Engineer: How does a small protein grip a helical surface where leucine, valine and alanine lie among charged side chains? Covering the greasy parts pays only if the polar groups stay satisfied. The target is a WXG100 family type VII secretion target from Pseudonocardia, possibly just one domain.

Target sequence: MQPTVQLDPDRLRAHATRAAELAEVLRPQSTPHREAVLACRRSAGGEAVLAELDRLTTTVRRAAEELADLARALRSAAIEFETVDRDLGRDISLTERGLS

Starting 86-residue minibinder: MNVEKTIKIYEKFAEYYVYILKLGEFFFYYEENDEDDEEGFEFLAELLKVFTKIVEEADDDDKDPDEFDKEFVKEFKKLLKKYKKK

A model of the two together, with the target as the first chain:
Amino acid sequence: MQPTVQLDPDRLRAHATRAAELAEVLRPQSTPHREAVLACRRSAGGEAVLAELDRLTTTVRRAAEELADLARALRSAAIEFETVDRDLGRDISLTERGLS
Amino acid sequence: MNVEKTIKIYEKFAEYYVYILKLGEFFFYYEENDEDDEEGFEFLAELLKVFTKIVEEADDDDKDPDEFDKEFVKEFKKLLKKYKKK
């Protein structure tokens, strides 16, 4: 048993759900509004806005992907933790019966 | 070990991202009839730079969520003072 998980499966799933919800909040379209792009291109300051928006959109997309990956990892950990608990429950039950 | 802290940092990131998008939407709808508002576009570009910087630092660092809020408020106030005389 290399990984040590200190949360029970239900808490792991709650964290996974929150991470997935945050991923969906952050995964808006990376395409700016057409009207906003046209307005930016008509102004001397607008090209700087487009450049910064592209950088921000890239960062947000990466964060959404990381949160989605975290959600998957937490769900997998919850399943593994439940498997360990089930196996321990069987061993305790067999011991209590004493194999008469 | 850092799962709850990591989620809280991304919760703050998501809150600020949604807030910035709504400010941008507000800006474009109220500036629709003023195509030459260069100072408005400069303000928006600077605000995006501040937000991106703070997000990149939080993403690469194990920061306290409260420090994230304090840093954003500090930088946002500086920006408002710079453009307040419009």

Analyst: Every structure and binding outcome here is a prediction, with no measured affinity behind it. The starting design has no reliable placement on the target.

Engineer: Does A14G/F51Y, in the binder's first and second helices, give the target a stronger partner than the start?

Analyst: No, a weaker one is predicted. Neither design docks convincingly, so contacts cannot explain it or single out a substitution.

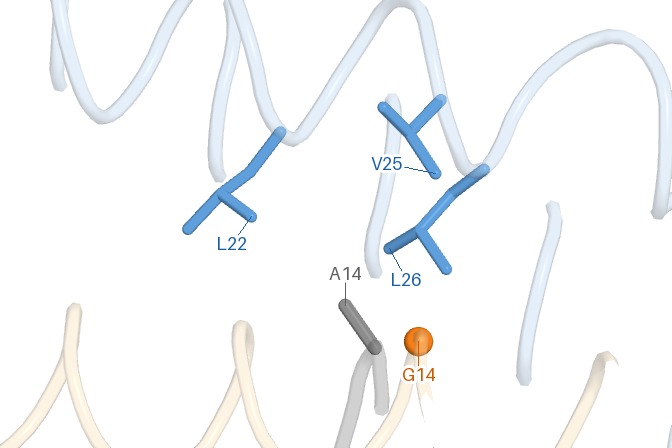
A14G near target Leu22, Val25 and Leu26, with the old side chain gray, the new one orange and target residues blue. These views use one predicted model apiece and draw its polar contacts as dashes; the description keeps to bonds found in a majority of the models.

Engineer: Rank Y10R/F41T, in the same two helices, against the start.

Analyst: The start is predicted to bind more strongly and remains the current lead. Two aromatic rings give way to polar groups, but placement is still too uncertain to say why that hurts.

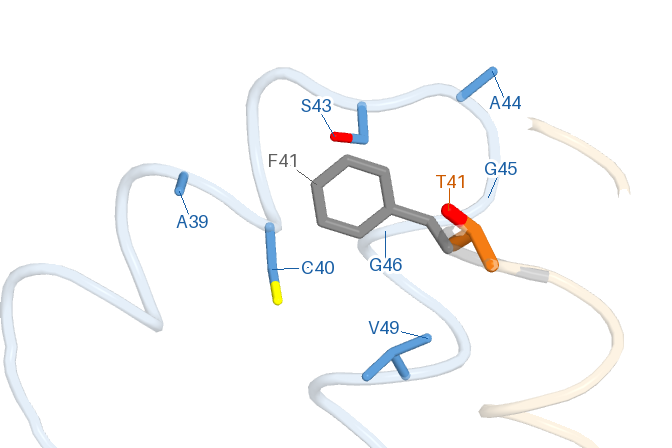
F41T near target Cys40, Ser43, Gly45, Gly46 and Val49.

Engineer: Does I7L, in the first helix, favour binding or disfavour it?

Analyst: It favours predicted binding and becomes the current lead. The binder now has a credible position, with Leu7 against target His15 and Ala19. Leucine branches farther from the backbone than isoleucine, which may suit both its helix and this patch.

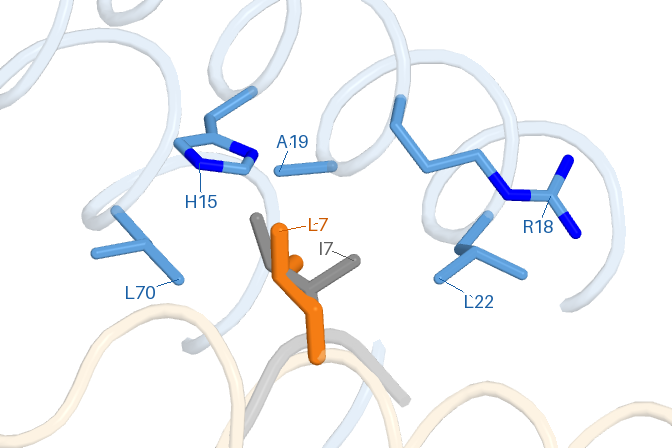
I7L with target His15, Arg18, Ala19, Leu22 and Leu70.

Engineer: Does E11Y, a turn farther along, make a stronger partner?

Analyst: No, a far weaker one in the model. Binder Glu11 lies against target Arg18 and Leu22 and forms a salt bridge with the arginine. With tyrosine, the binder has no dependable placement, plausibly because that charge pairing is gone.

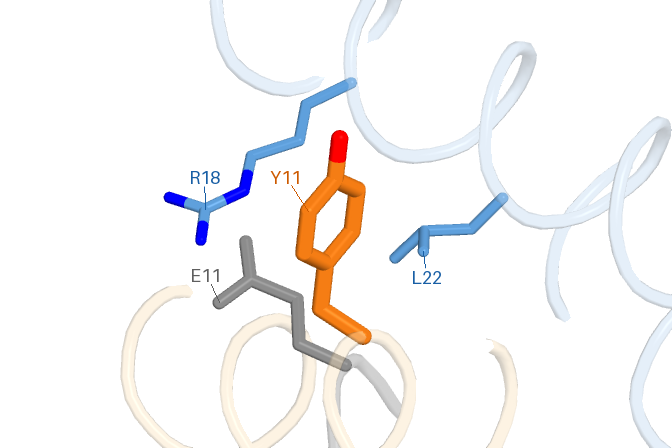
E11Y with target Arg18 and Leu22.

Engineer: How does G24L, in the first helix, rank against the current lead?

Analyst: The variant is predicted to be stronger and is carried forward. Binder Gly24 makes no lasting target contact, and leucine only grazes target Leu53. That explains little, though replacing flexible glycine may also steady the helix.

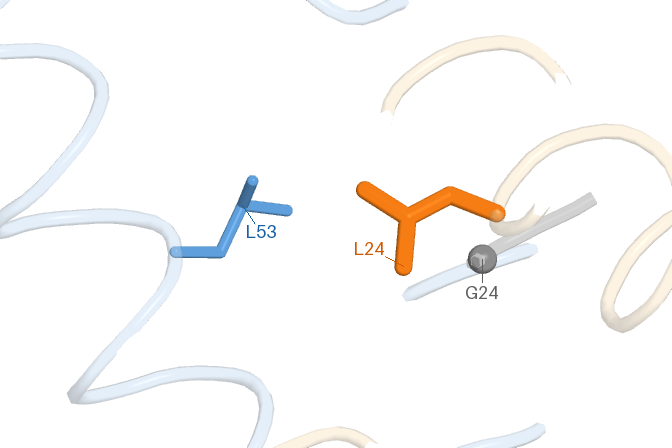
G24L with target Leu53.

Engineer: Does A45V, in the second helix, favour binding?

Analyst: It makes no real predicted difference, so alanine stays. Both side chains rest on target Ala48 and Val49, and the extra methyl groups find no new partner.

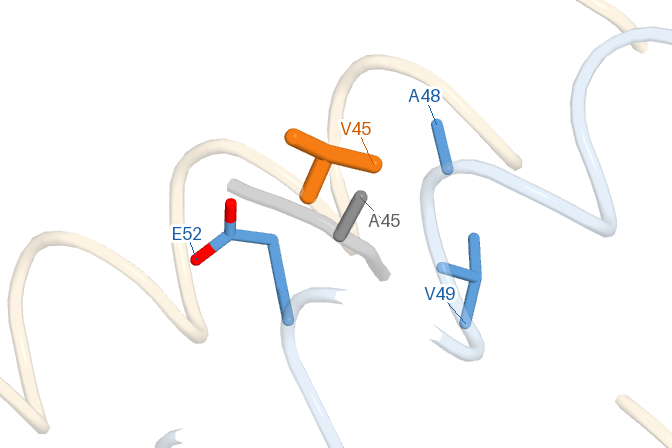
A45V with target Ala48, Val49 and Glu52.

Engineer: Does L21Q, in the first helix, give the target a stronger partner?

Analyst: Yes, by prediction, and it becomes the current lead. Binder Leu21 has no consistent target contact, whereas glutamine hydrogen-bonds to the backbone of Pro28 in a target loop. Binder Tyr17 gains a bond to that backbone too, and binder Phe28 meets target Pro32 and Leu53. Contacts from binder Ala14 to target Leu26 and binder Phe41 to target Ser43 disappear. Exposed loop backbone probably rewards a hydrogen-bond donor.

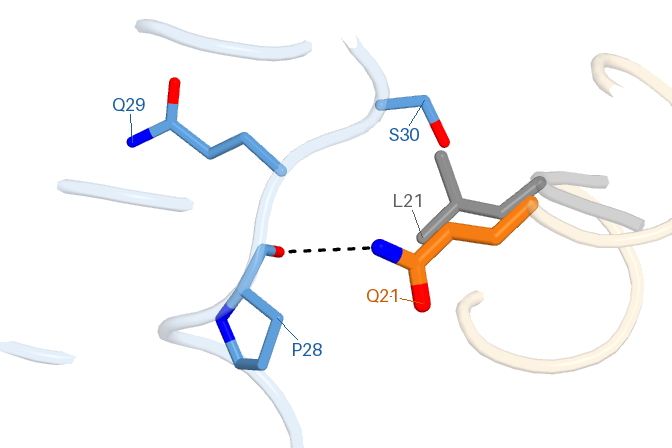
L21Q with target Pro28, Gln29 and Ser30.

Engineer: Which binds more strongly, L7F or the current lead?

Analyst: The current lead, by a wide predicted margin. Phenylalanine keeps leucine's contacts with target His15, Arg18 and Ala19 and adds Leu70. Binder Tyr17 gains a hydrogen bond to target Gln29, but binder Tyr10 loses its bond to target Glu66. The ring may be too bulky, shifting the helix even as it touches more.

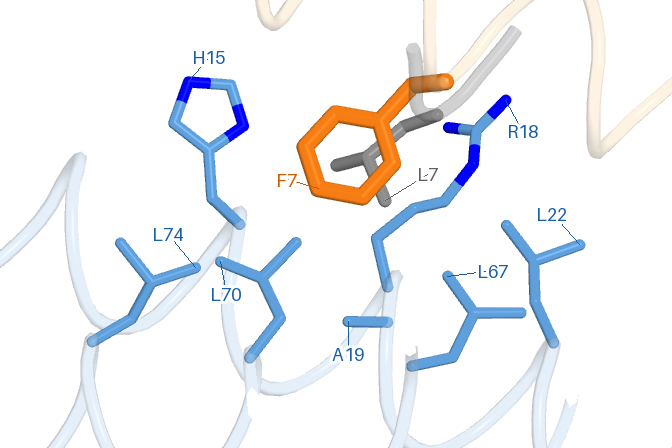
L7F with target His15, Arg18, Ala19 and Leu70.

Engineer: Does E25D/Y29T, late in the first helix, favour binding or disfavour it?

Analyst: Neither, the predictions suggest, so it is not kept. Binder Asp25 hydrogen-bonds to target Ser30 where glutamate has no firm contact, and binder Leu24 settles against target Leu53. Binder position 29 stays unengaged. The new bond may merely replace one to water.

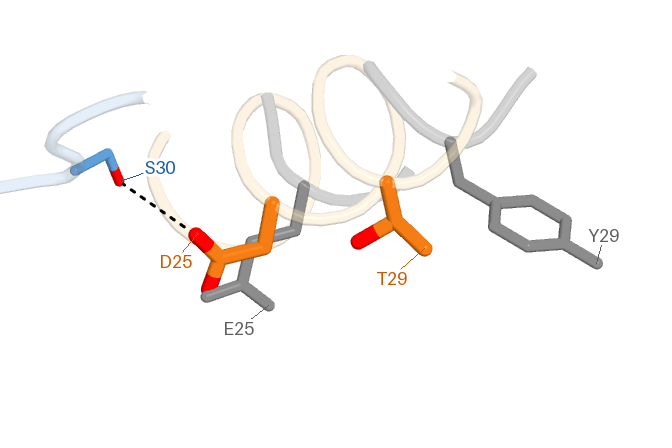
E25D/Y29T with target Ser30.

Engineer: Does F41L/A45I, in the second helix, make a stronger partner?

Analyst: No, a much weaker one is predicted. Binder Leu41 keeps phenylalanine's contacts with target Gly45 and Val49 but loses Gly46, while Ile45 touches the same residues as alanine. Binder Tyr17 and Gln21 lose their bonds to target Pro28, and binder Phe28 leaves target Pro32. Gln21 instead touches and hydrogen-bonds to target His33, and binder Ala14 regains target Leu26. The binder seems to shift, though neither substitution can be blamed alone.

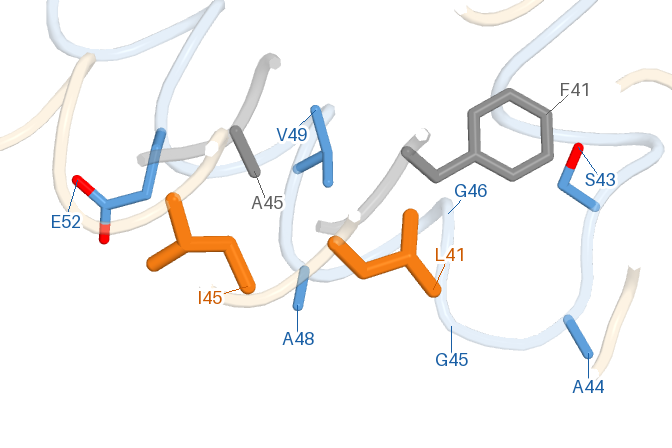
F41L/A45I with target Gly45, Gly46, Ala48 and Val49.

Engineer: Rank K81E, in the third helix, against the current lead.

Analyst: They look equivalent in the model, and lysine stays. Neither side chain engages the target, which probably explains why reversing the charge matters so little.

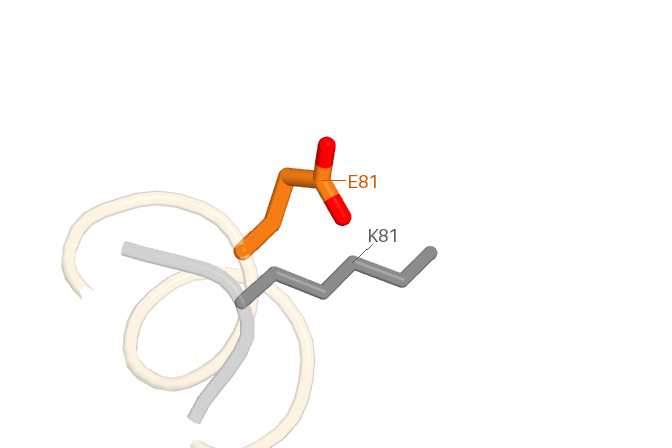
K81E, with no target residue close enough to draw.

Engineer: Does A45K/F51A, in the second helix, help or hinder binding?

Analyst: Neither, as computed, so the current lead stands. Binder Lys45 keeps target Ala48 but loses Val49, and Ala51 still touches target Leu56, as phenylalanine does. Binder Tyr17 also reaches Leu56. Hydrogen bonds vanish from binder Tyr10 to target Glu66, and from binder Glu38 to target Ser43 and the Gly45 backbone. So losing the Tyr10 bond need not be costly, and may not explain L7F.

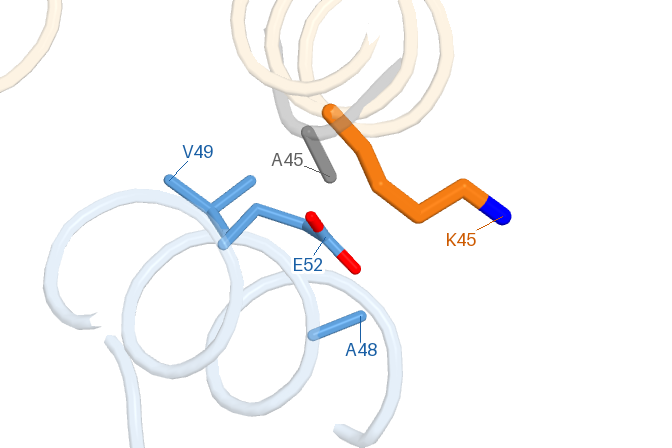
A45K with target Ala48, Val49 and Glu52.

Engineer: Does E11M/T52S, spanning the first two helices, give a stronger partner?

Analyst: No, a far weaker one is expected, with no trustworthy placement. Methionine cannot make binder Glu11's salt bridge to target Arg18, and serine lacks the methyl of binder Thr52, which sits against target Leu56 and Thr59. Either could matter, although E11Y also points to the missing charge.

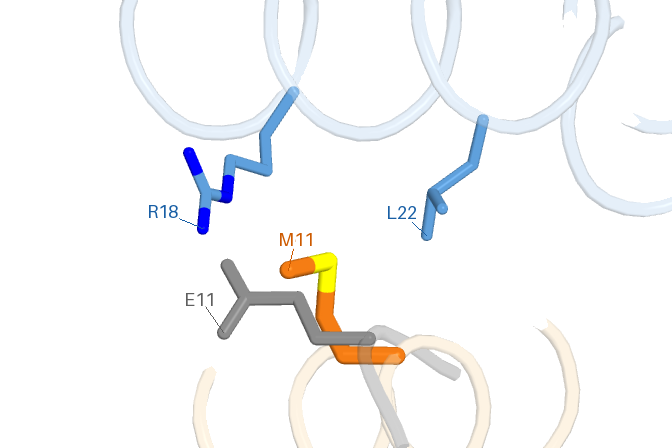
E11M with target Arg18 and Leu22.

Engineer: Where does F13I/Y29T, in the first helix, rank?

Analyst: The variant appears stronger in the predictions, and both substitutions join the current lead. Binder residue 13 only brushes target Leu26 before and after, and binder residue 29 still has no regular contact. The contacts don't explain the gain, and neither substitution is seen alone.

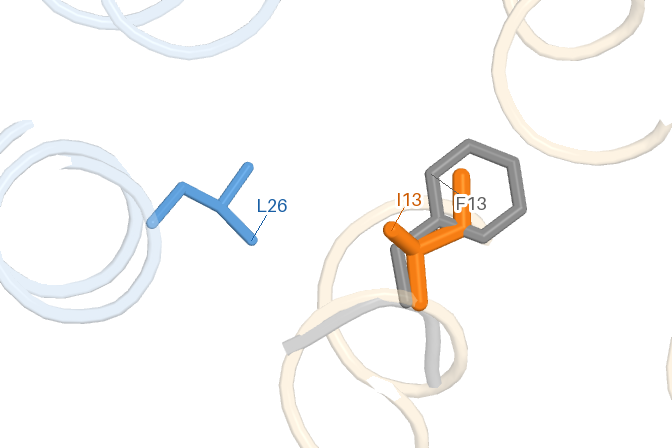
F13I with target Leu26.

Engineer: Is A14M, in the same helix, favourable for binding?

Analyst: It disfavours predicted binding and is dropped. Methionine adds target Leu22 to alanine's contact with Val25. However, binder Tyr17 and Gln21 lose their bonds to target Pro28, and binder Leu24 leaves target Ser30. The longer side chain may prop the helix away from the loop.

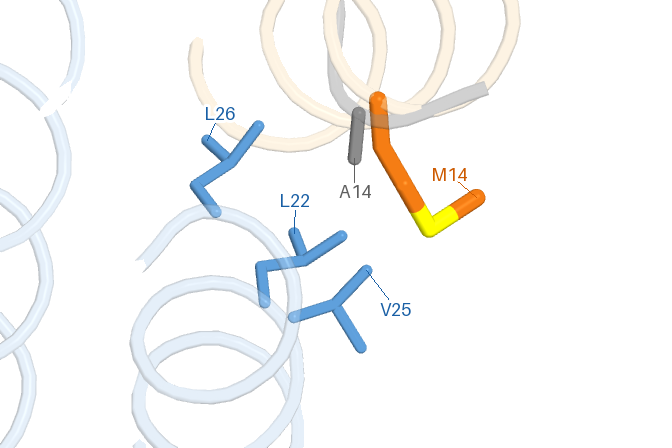
A14M with target Leu22, Val25 and Leu26.

Engineer: Does L80F, in the third helix, make a stronger partner?

Analyst: No, an equivalent one is predicted, so leucine remains. Neither residue has a sustained target contact, and the ring apparently adds nothing.

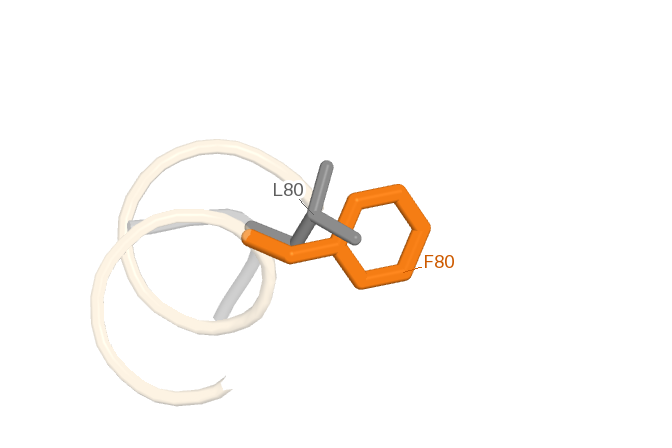
L80F, with no target residue near enough to show.

Engineer: Which design comes out best overall?

Analyst: The one carrying I7L/F13I/L21Q/G24L/Y29T. Its predicted binding is far better than the start's, with a confidently modelled interface.

Final sequence: MNVEKTLKIYEKIAEYYVYIQKLLEFFFTYEENDEDDEEGFEFLAELLKVFTKIVEEADDDDKDPDEFDKEFVKEFKKLLKKYKKK

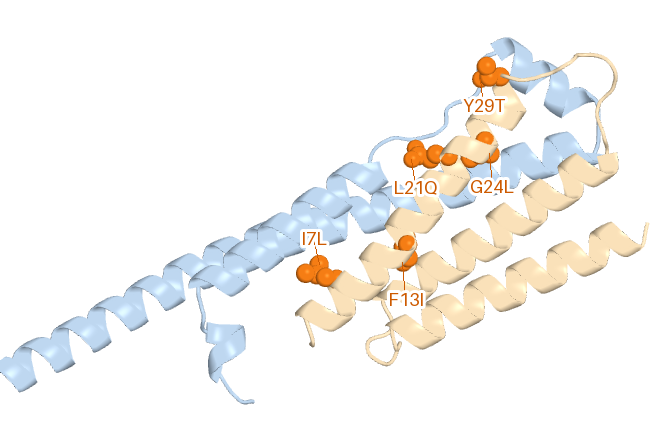
The whole final complex, with the target pale blue, the binder pale orange and side chains that differ from the start as orange spheres.

Engineer: What does this target want from a binder?

Analyst: The predictions favour two helices combining fitted hydrophobic side chains with well-placed polar ones. On the binder's first helix, that means leucine at 7 against target His15 and Ala19, glutamate at 11 for target Arg18, and alanine at 14 against target Val25. Binder Tyr17 and Gln21 supply hydrogen bonds to the target's Pro28 backbone, while binder Leu24 and Phe28 cover target Leu53.

On the second helix, binder Phe41 lies over target Gly45, Gly46 and Val49, and binder Leu44, Leu48 and Thr52 extend the packing along the target to Thr59, though none is varied alone. Binder positions 45 and 51 look more forgiving, and the third-helix substitutions make little difference.

The predictions argue against extra bulk at binder positions 7 and 14, removing the charge at 11, and pairing Leu41 with Ile45. An added contact seems a poor trade when it costs the hydrogen bonds to the target's loop backbone.